Designing a nanobody against precorrin-2 dehydrogenase

The starting design is a 118-residue nanobody that finds no convincing seat on its target, precorrin-2 dehydrogenase from Pseudomonadota. Every structure and outcome here comes from a computer prediction, and nothing is measured at the bench.

The target, possibly one domain of the protein: MDHLPIFCQLRDRDCLIVGGGDVAERKARLLLEAGARLTVNALTFIPQFTVWANEGMLTLVEGPFDETLLDSCWLAIAGRSQPLTTIPSGDRSH

The starting nanobody: QVQLQESGGGLVQAGGSLRLSCAASAADSRVLTMGWYRQAPGKERAAAAAAGERGRTTAADSVKGRFTISRDNAKNTVYLQMNSLKPEDTAVYYCAANFARPPGTFYWGQGTQVTVSS

The predicted pose of the binder on its target:
Amino acid sequence: MDHLPIFCQLRDRDCLIVGGGDVAERKARLLLEAGARLTVNALTFIPQFTVWANEGMLTLVEGPFDETLLDSCWLAIAGRSQPLTTIPSGDRSH
Amino acid sequence: QVQLQESGGGLVQAGGSLRLSCAASAADSRVLTMGWYRQAPGKERAAAAAAGERGRTTAADSVKGRFTISRDNAKNTVYLQMNSLKPEDTAVYYCAANFARPPGTFYWGQGTQVTVSS
């Protein structure tokens, strides 16, 4: 199975992205535009994430995947090109 | 202003127990994750255990089965029950927490010394 499209109301929902690269940045932009309260967890972040964090737009958590953050989100999204095997699951390379 | 207040450290014989407490004083923000790091002499600070808002926990392999983390969200307080203590558990234990607001870096306590004698 390749894809299942869904429609989610994300206004004021707590969301977590795992990953800090270009894929994560595109997903983060969409979630912020939808009004989500966003936390992003990654070992490193491309500069756009620092800009957003300094503006108060989202929270960054630097480090390996911290699964306790799953308690703080309604939705968790992989910021890599590989899909998550199950939500909530750890980061994975393809 | 974020403040983390640790207590419960001290000197204990090997095989004994201690209970650490850490209260977070952030009047206007959720605390997302709370946990404990430790730094032994000559070593880097390392994660020991952490707890999320709804009871999900993690623990380092070296302390699994001996340390139990728990969290009281009404008091924004995390507890670390440390049983079967060993000399290698000797370290400064730091409380650490992430807050939902303001967005920012991980906040640290000042640390509490735990010393386990043989």
């Amino acid at each position: 199975m390749d894809h299942l499209p869904i429609f989610c109301q994300l206004r004021d929902r707590d969301c977590l992205i795992v990953g800090g690269g270009d894929v994560a940045e595109r997903k983060a932009r969409l979630l912020l535009e939808a009004g989500a309260r966003l936390t992003v967890n990654a070992l490193t972040f491309i500069p756009q994430f620092t800009v957003w964090a300094n503006e108060g737009m989202l929270t960054l958590v630097e480090g390996p995947f911290d699964e306790t953050l799953l308690d703080s989100c309604w939705l968790a999204i992989a910021g890599r090109s590989q899909p998550l095997t199950t939500i909530p699951s750890g980061d994975r390379s393809h | 202003q974020v403040q983390l207040q640790e207590s419960g450290g001290g000197l204990v014989q090997a095989g004994g127990s201690l209970r650490l407490s850490c209260a977070a004083s952030a009047a206007d923000s959720r605390v997302l994750t709370m946990g404990w790091y430790r730094q032994a002499p000559g070593k880097e600070r390392a994660a020991a255990a952490a707890a999320g808002e709804r009871g999900r926990t993690t623990a380092a392999d070296s302390v699994k089965g001996r340390f139990t983390i728990s969290r009281d969200n009404a008091k924004n307080t995390v507890y670390l029950q440390m049983n079967s203590l060993k000399p290698e558990d000797t370290a400064v234990y730091y409380c650490a927490a992430n807050f939902a607001r303001p967005p920012g870096t991980f906040y640290w306590g000042q640390g509490t010394q735990v010393t386990v004698s043989s």

Residues are numbered sequentially along each chain, not by an antibody scheme. Edits are always to the binder, and each mutant is built from and compared with the incumbent, the best design so far.

What happens with p.Ala50Asn in CDR2, plus p.Phe99Tyr and p.Gly104Asn in CDR3? Predicted affinity increases greatly, and this mutant becomes the incumbent. A definite pose appears, with Asn50 grazing target Asp66 and Thr68, Tyr99 grazing target Thr59, and Asn104 lacking a steady partner. Added polar groups may suit this polar surface, but such faint contacts hardly explain the gain.

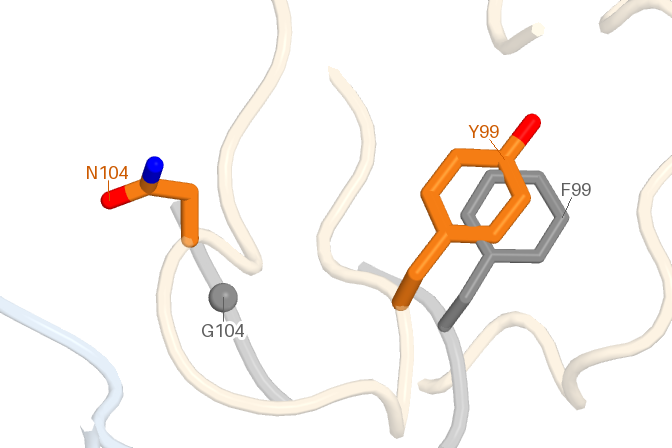
Edits p.Gly104Asn and p.Phe99Tyr, with old side chains gray and new ones orange; target residues, blue in close-ups, are too distant to appear here. These views use one predicted model apiece and draw its polar contacts as dashes; a bond that most other predictions lack is treated as absent in the text.

How about p.Leu32Ile, p.Gly52Ala and p.Arg101Thr? Predicted affinity decreases sharply. In the incumbent, Leu32 of CDR1 rests on target Ser72, Gly52 skims target Thr68 and Asp71, and Arg101 brushes target Thr59. The mutant has no reliable pose, perhaps because position 52 lacks room for even a methyl group.

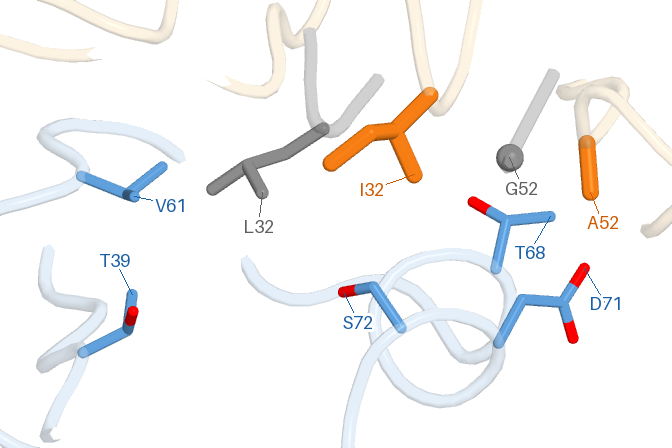
Edits p.Leu32Ile and p.Gly52Ala near target Thr68, Asp71 and Ser72.

What do two amides, p.Leu32Gln and p.Thr57Asn, do? Predicted affinity is essentially unchanged, so the incumbent stays. Like their predecessors, Gln32 lies against target Ser72 and Asn57 just reaches target Thr68. Elsewhere, gains and losses may cancel: binder Thr33, for instance, trades packing on target Leu69 for a hydrogen bond to Thr68.

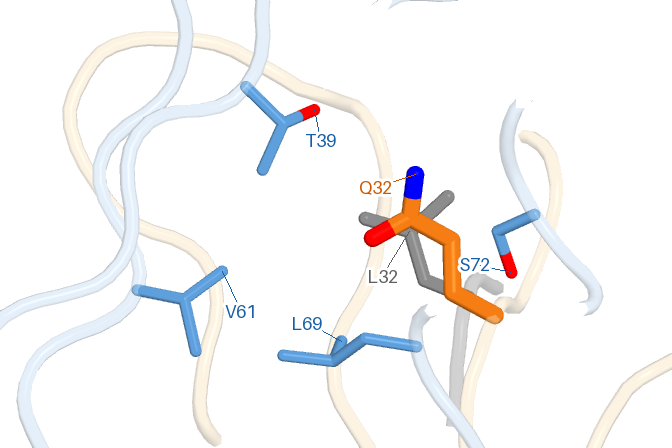
Edit p.Leu32Gln among target Thr39, Val61, Leu69 and Ser72.

Which way do p.Leu32Phe and p.Ala100Thr take us? Toward a decrease in predicted affinity. The aromatic ring reaches beyond target Ser72 to Thr39, Val61 and Leu69, and position 100 turns a light touch on target Thr59 into a backbone hydrogen bond. However, binder Thr33 and Arg56 lose their packing against target Leu69 and Thr68, respectively, which may outweigh the local gains.

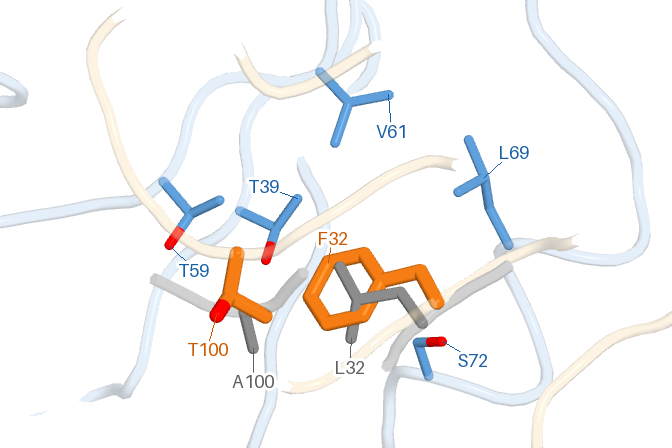
Edits p.Leu32Phe and p.Ala100Thr with target Thr39, Thr59, Val61, Leu69 and Ser72.

What follows from p.Thr33Gly, p.Asn50Ala and p.Arg54Asn? A large decrease in predicted affinity follows, and the pose dissolves. In the incumbent, Thr33 lies against target Thr68 and Leu69, while Arg54 leans on target Asp71 and makes a backbone hydrogen bond to it. Losing that packing, a positive charge or the Asn50 amide could each matter.

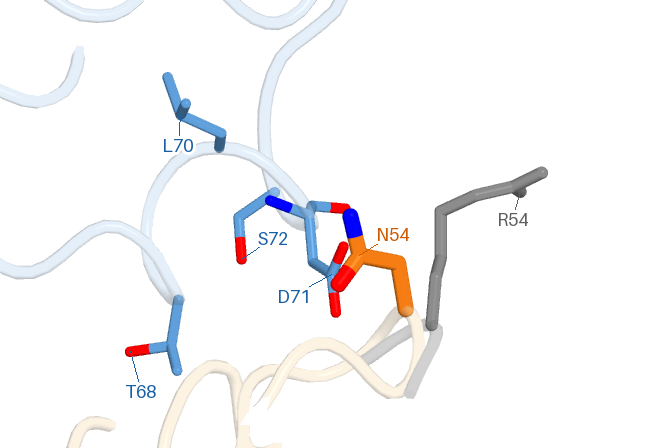
Edit p.Arg54Asn, overlaid on the earlier pose, near target Asp71 and Ser72.

How does the target receive p.Asn50Asp, p.Gly52Ala and p.Arg56His? Predicted affinity decreases steeply, with no dependable pose. The incumbent's Arg56 lies along target Thr68, Leu70 and Asp71, forming a salt bridge with the last. Histidine, shorter and mostly neutral, probably cannot replace it, and Asp50 would bring negative charge toward target Asp66.

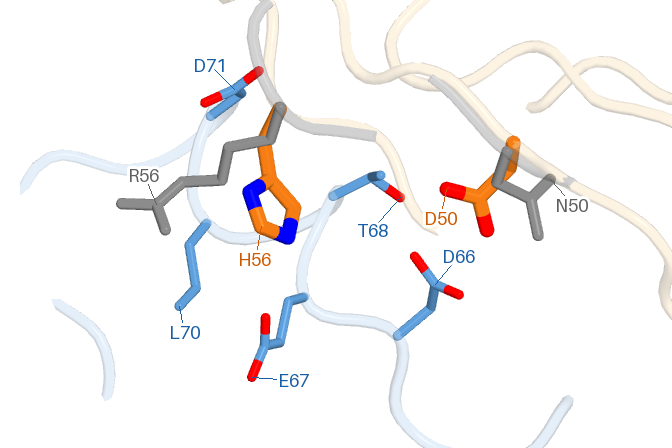
Edits p.Arg56His and p.Asn50Asp on the earlier pose, with target Asp66 and Asp71.

And p.Asn50Arg with p.Gly52Ile and p.Gly55Ser? Again predicted affinity decreases greatly, and the binder cannot be placed with confidence. Arginine might complement target Asp66, but it is bulky, as is isoleucine. Binder Gly55 makes a backbone hydrogen bond to target Asp71 in the incumbent, so replacing both glycines may distort a closely fitted loop.

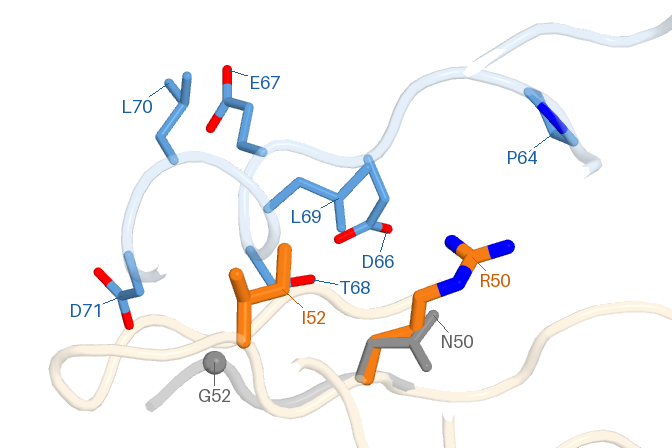
Edits p.Asn50Arg and p.Gly52Ile on the earlier pose, along target Asp66 to Asp71.

What should we expect of p.Leu32Thr, p.Asn50Tyr, p.Gly55Asp and p.Tyr99Leu? They bring a large decrease in predicted affinity. No clear pose remains to preserve the old contacts with target Ser72, Asp66, Asp71 and Thr59. Plausibly, Asp55 repels target Asp71 and Tyr50 is too large for its site.

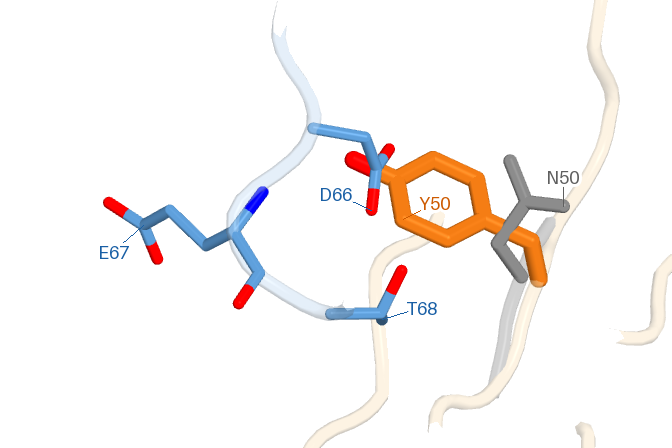
Edit p.Asn50Tyr on the earlier pose, beside target Asp66, Glu67 and Thr68.

What if only CDR3 changes, through p.Ala100Asn and p.Pro103Met? Predicted affinity increases, and both edits carry forward. Where alanine only brushes target Thr59, Asn100 hydrogen-bonds to it, and binder Arg101 adds a backbone hydrogen bond to the same residue. Met103 rests on target Ala53 as proline does, while binder Pro102 leaves target Leu58. The new bonds are a likely explanation, though neither edit is tested alone.

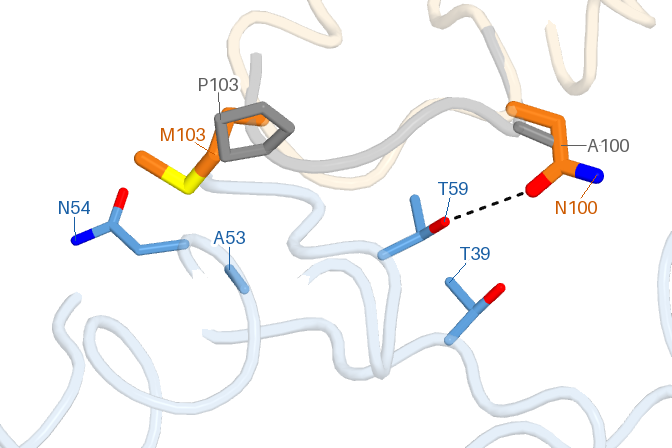
Edits p.Pro103Met and p.Ala100Asn with target Ala53, Asn54 and Thr59.

How do p.Thr58His and p.Asn98Leu fare? Predicted affinity decreases. Binder Thr58 hydrogen-bonds to target Asp66, whereas His58 bonds to target Glu67, and position 98 exchanges packing on target Val61 for glancing contacts with Thr59 and Leu69. The pose shifts, and binder Asn100 and Arg101 lose their bonds to target Thr59, which may account for the decline.

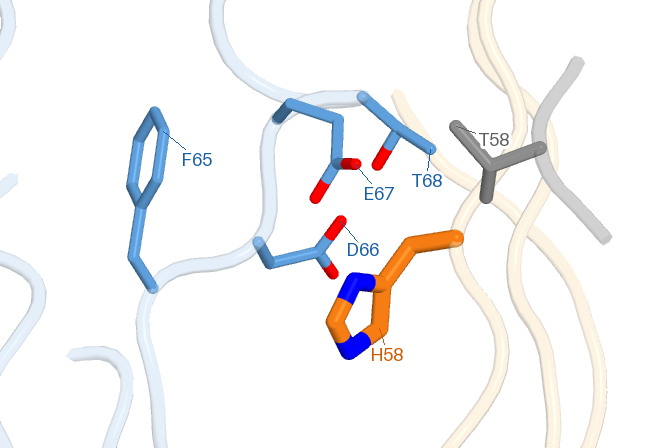
Edit p.Thr58His beside target Phe65 to Thr68.

Where do p.Thr33Asn, p.Asn50Tyr, p.Gly52Asn and p.Thr58Lys lead? Predicted affinity decreases heavily, leaving no trustworthy pose. In the incumbent, Asn50 and Thr58 both hydrogen-bond to target Asp66, and Thr33 sits against target Thr68 and Leu69. Larger side chains probably spoil this fit, even though lysine offers a complementary charge.

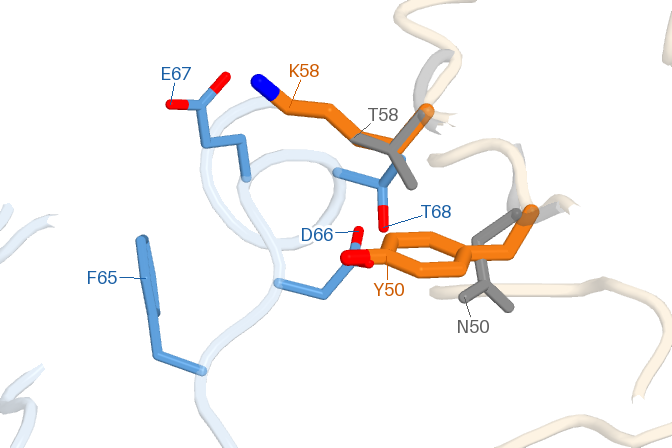
Edits p.Thr58Lys and p.Asn50Tyr on the earlier pose, facing target Phe65 to Thr68.

What comes of p.Arg101Gln with the reversion p.Met103Pro? The result is a large decrease in predicted affinity. Gln101 only skims target Thr59, without the backbone hydrogen bond seen with arginine. Pro103 keeps contact with target Ala53 and even gains a bond between its backbone and that of target Leu60, so the contacts leave the size of the drop unexplained.

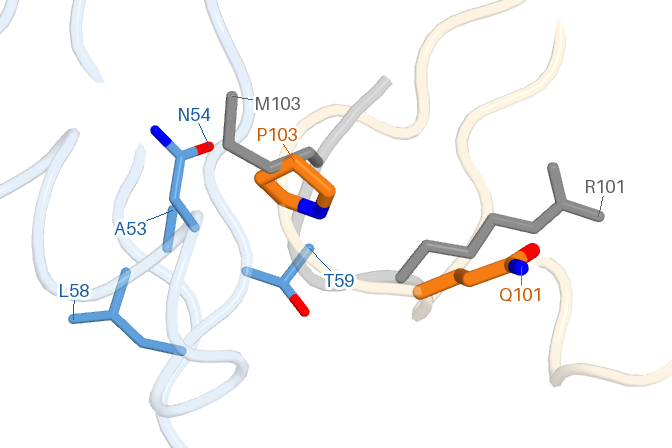
Edits p.Met103Pro and p.Arg101Gln with target Ala53, Leu58 and Thr59.

How about p.Gly52Asn and p.Thr58Leu, both in CDR2? Predicted affinity decreases sharply, and the pose becomes uncertain. Leucine has no hydroxyl to offer target Asp66, and asparagine may crowd the spot where glycine approaches target Thr68 and Asp71.

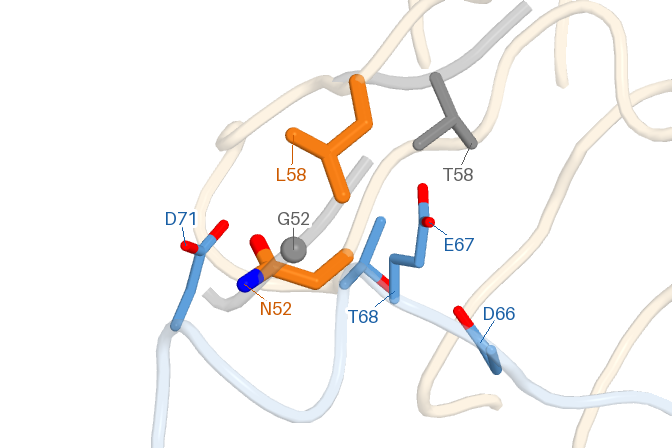
Edits p.Thr58Leu and p.Gly52Asn near target Asp66, Thr68 and Asp71.

What is the effect of p.Leu32Val, p.Gly52Leu, p.Asn98Asp and p.Tyr99Gly? Predicted affinity decreases by a wide margin, and no settled pose emerges. The incumbent's Leu32 and Asn98 lean on target Ser72 and Val61, respectively. A charge beside that nonpolar valine could be costly, as could bulk at binder position 52.

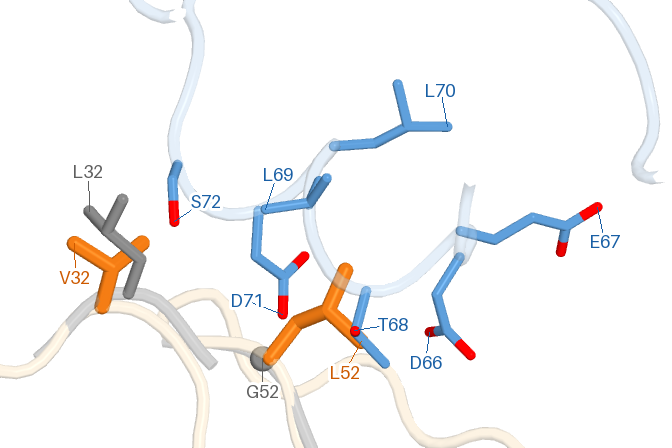
Edits p.Gly52Leu and p.Leu32Val on the earlier pose, along target Asp66 to Ser72.

And p.Arg56Pro with p.Thr105Ser? This pair greatly decreases predicted affinity and leaves the binder without a definite position. Thr105 only grazes the target strand from Thr59 to Val61, while Arg56 holds target Asp71 by a salt bridge and a backbone hydrogen bond. Proline, lacking both charge and a backbone NH, is the likelier cause.

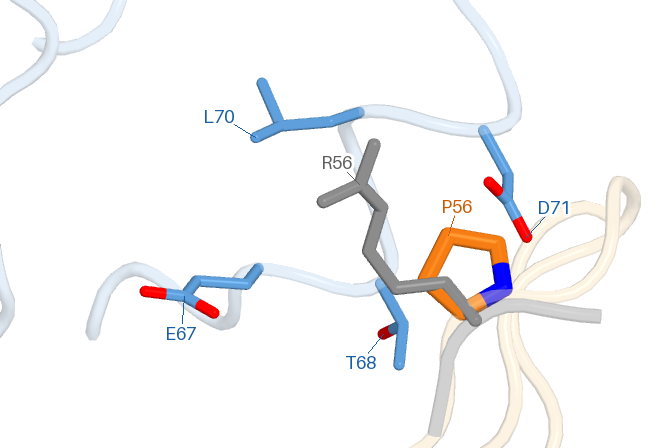
Edit p.Arg56Pro on the earlier pose, with target Glu67, Thr68, Leu70 and Asp71.

What happens when p.Gly55His, p.Thr58His, p.Asn98Leu and p.Met103Pro come together? Predicted affinity increases, and all four enter the incumbent. Position 55 keeps its backbone hydrogen bond to target Asp71. His58 replaces threonine's bond to target Asp66 with bonds to Glu67 and the Phe65 backbone. Leu98 gives up target Val61, and position 103 moves from target Ala53 to Gly56 and Leu58.

In the shifted pose, binder Asn100 and Arg101 release target Thr59, while Asn100 bonds to target Asp14 and binder Thr33 to target Thr68. Since p.Thr58His and p.Asn98Leu lose as a pair, their value appears to depend on the accompanying edits.

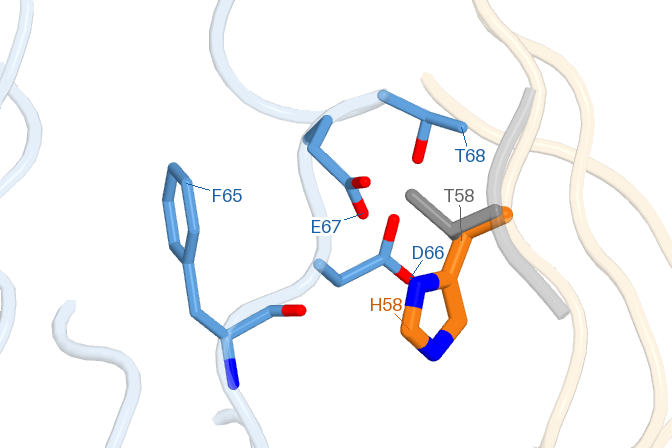
Edit p.Thr58His beside target Phe65 to Thr68, with the old binder laid onto the new pose.

What do p.Leu32Asp and p.Pro103Val do? Predicted affinity decreases greatly, and no credible pose survives. The incumbent's Leu32 meets target Ser72, and its Pro103 meets target Gly56 and Leu58. Aspartate may be unwelcome near target Asp71, and valine may loosen a loop that proline holds in shape.

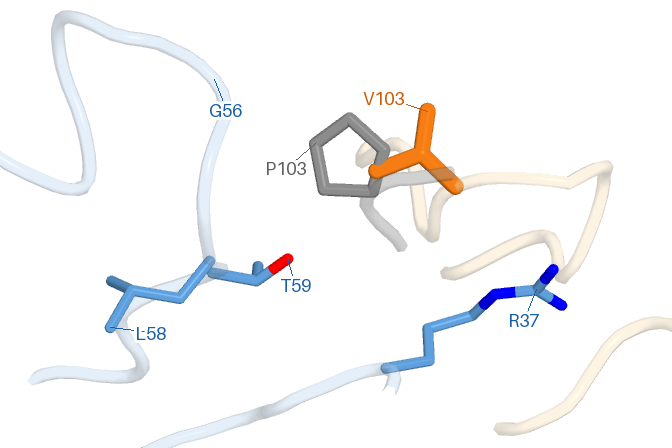
Edit p.Pro103Val on the earlier pose, near target Arg37, Gly56, Leu58 and Thr59.

The best design overall therefore carries p.Ala50Asn, p.Gly55His, p.Thr58His, p.Asn98Leu, p.Phe99Tyr, p.Ala100Asn and p.Gly104Asn. Its interface is confidently modelled, and its predicted affinity is far above that of the start.

Its sequence: QVQLQESGGGLVQAGGSLRLSCAASAADSRVLTMGWYRQAPGKERAAAANAGERHRTHAADSVKGRFTISRDNAKNTVYLQMNSLKPEDTAVYYCAALYNRPPNTFYWGQGTQVTVSS

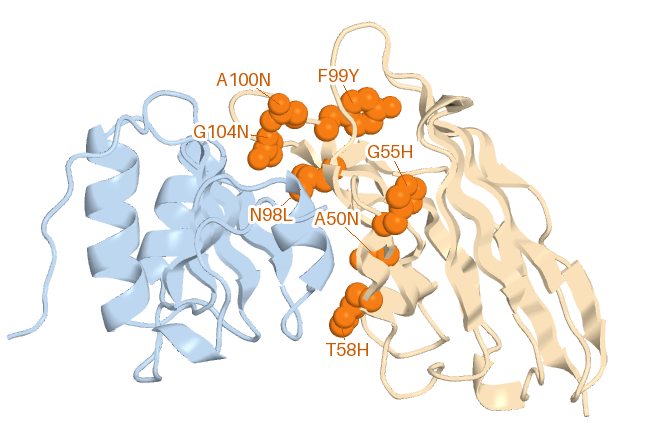
The final complex, with the target pale blue, the binder pale orange, and side chains that differ from the start as orange spheres.

So what does this target want? The predictions favor a CDR2 fitted closely to the acidic target stretch from Asp66 to Ser72. Binder residues 53 to 56 make backbone hydrogen bonds to target Asp71, and arginine at 56 adds a salt bridge. Hydrogen-bonding side chains suit binder positions 50 and 58: asparagine at the first, threonine or histidine at the second, depending on context. From CDR1, Thr33 engages target Thr68 and Leu69, and leucine or glutamine at 32 can cover target Ser72.

In CDR3, the predictions favor polar groups facing the target's strands. Binder Asn100 and Asn104 bond to target Asp14, with Asn104 also reaching target Thr39 and Thr59. Binder Arg101 makes a backbone bond to target Arg37, while binder Pro103 and Phe106 supply nonpolar packing against target Leu58 and Val61, respectively.

Because edits always come in groups, the cautions are inferences. The predictions argue against any side chain at binder position 52, against replacing Asn50 or Arg56, and against adding negative charge opposite the target's acidic stretch.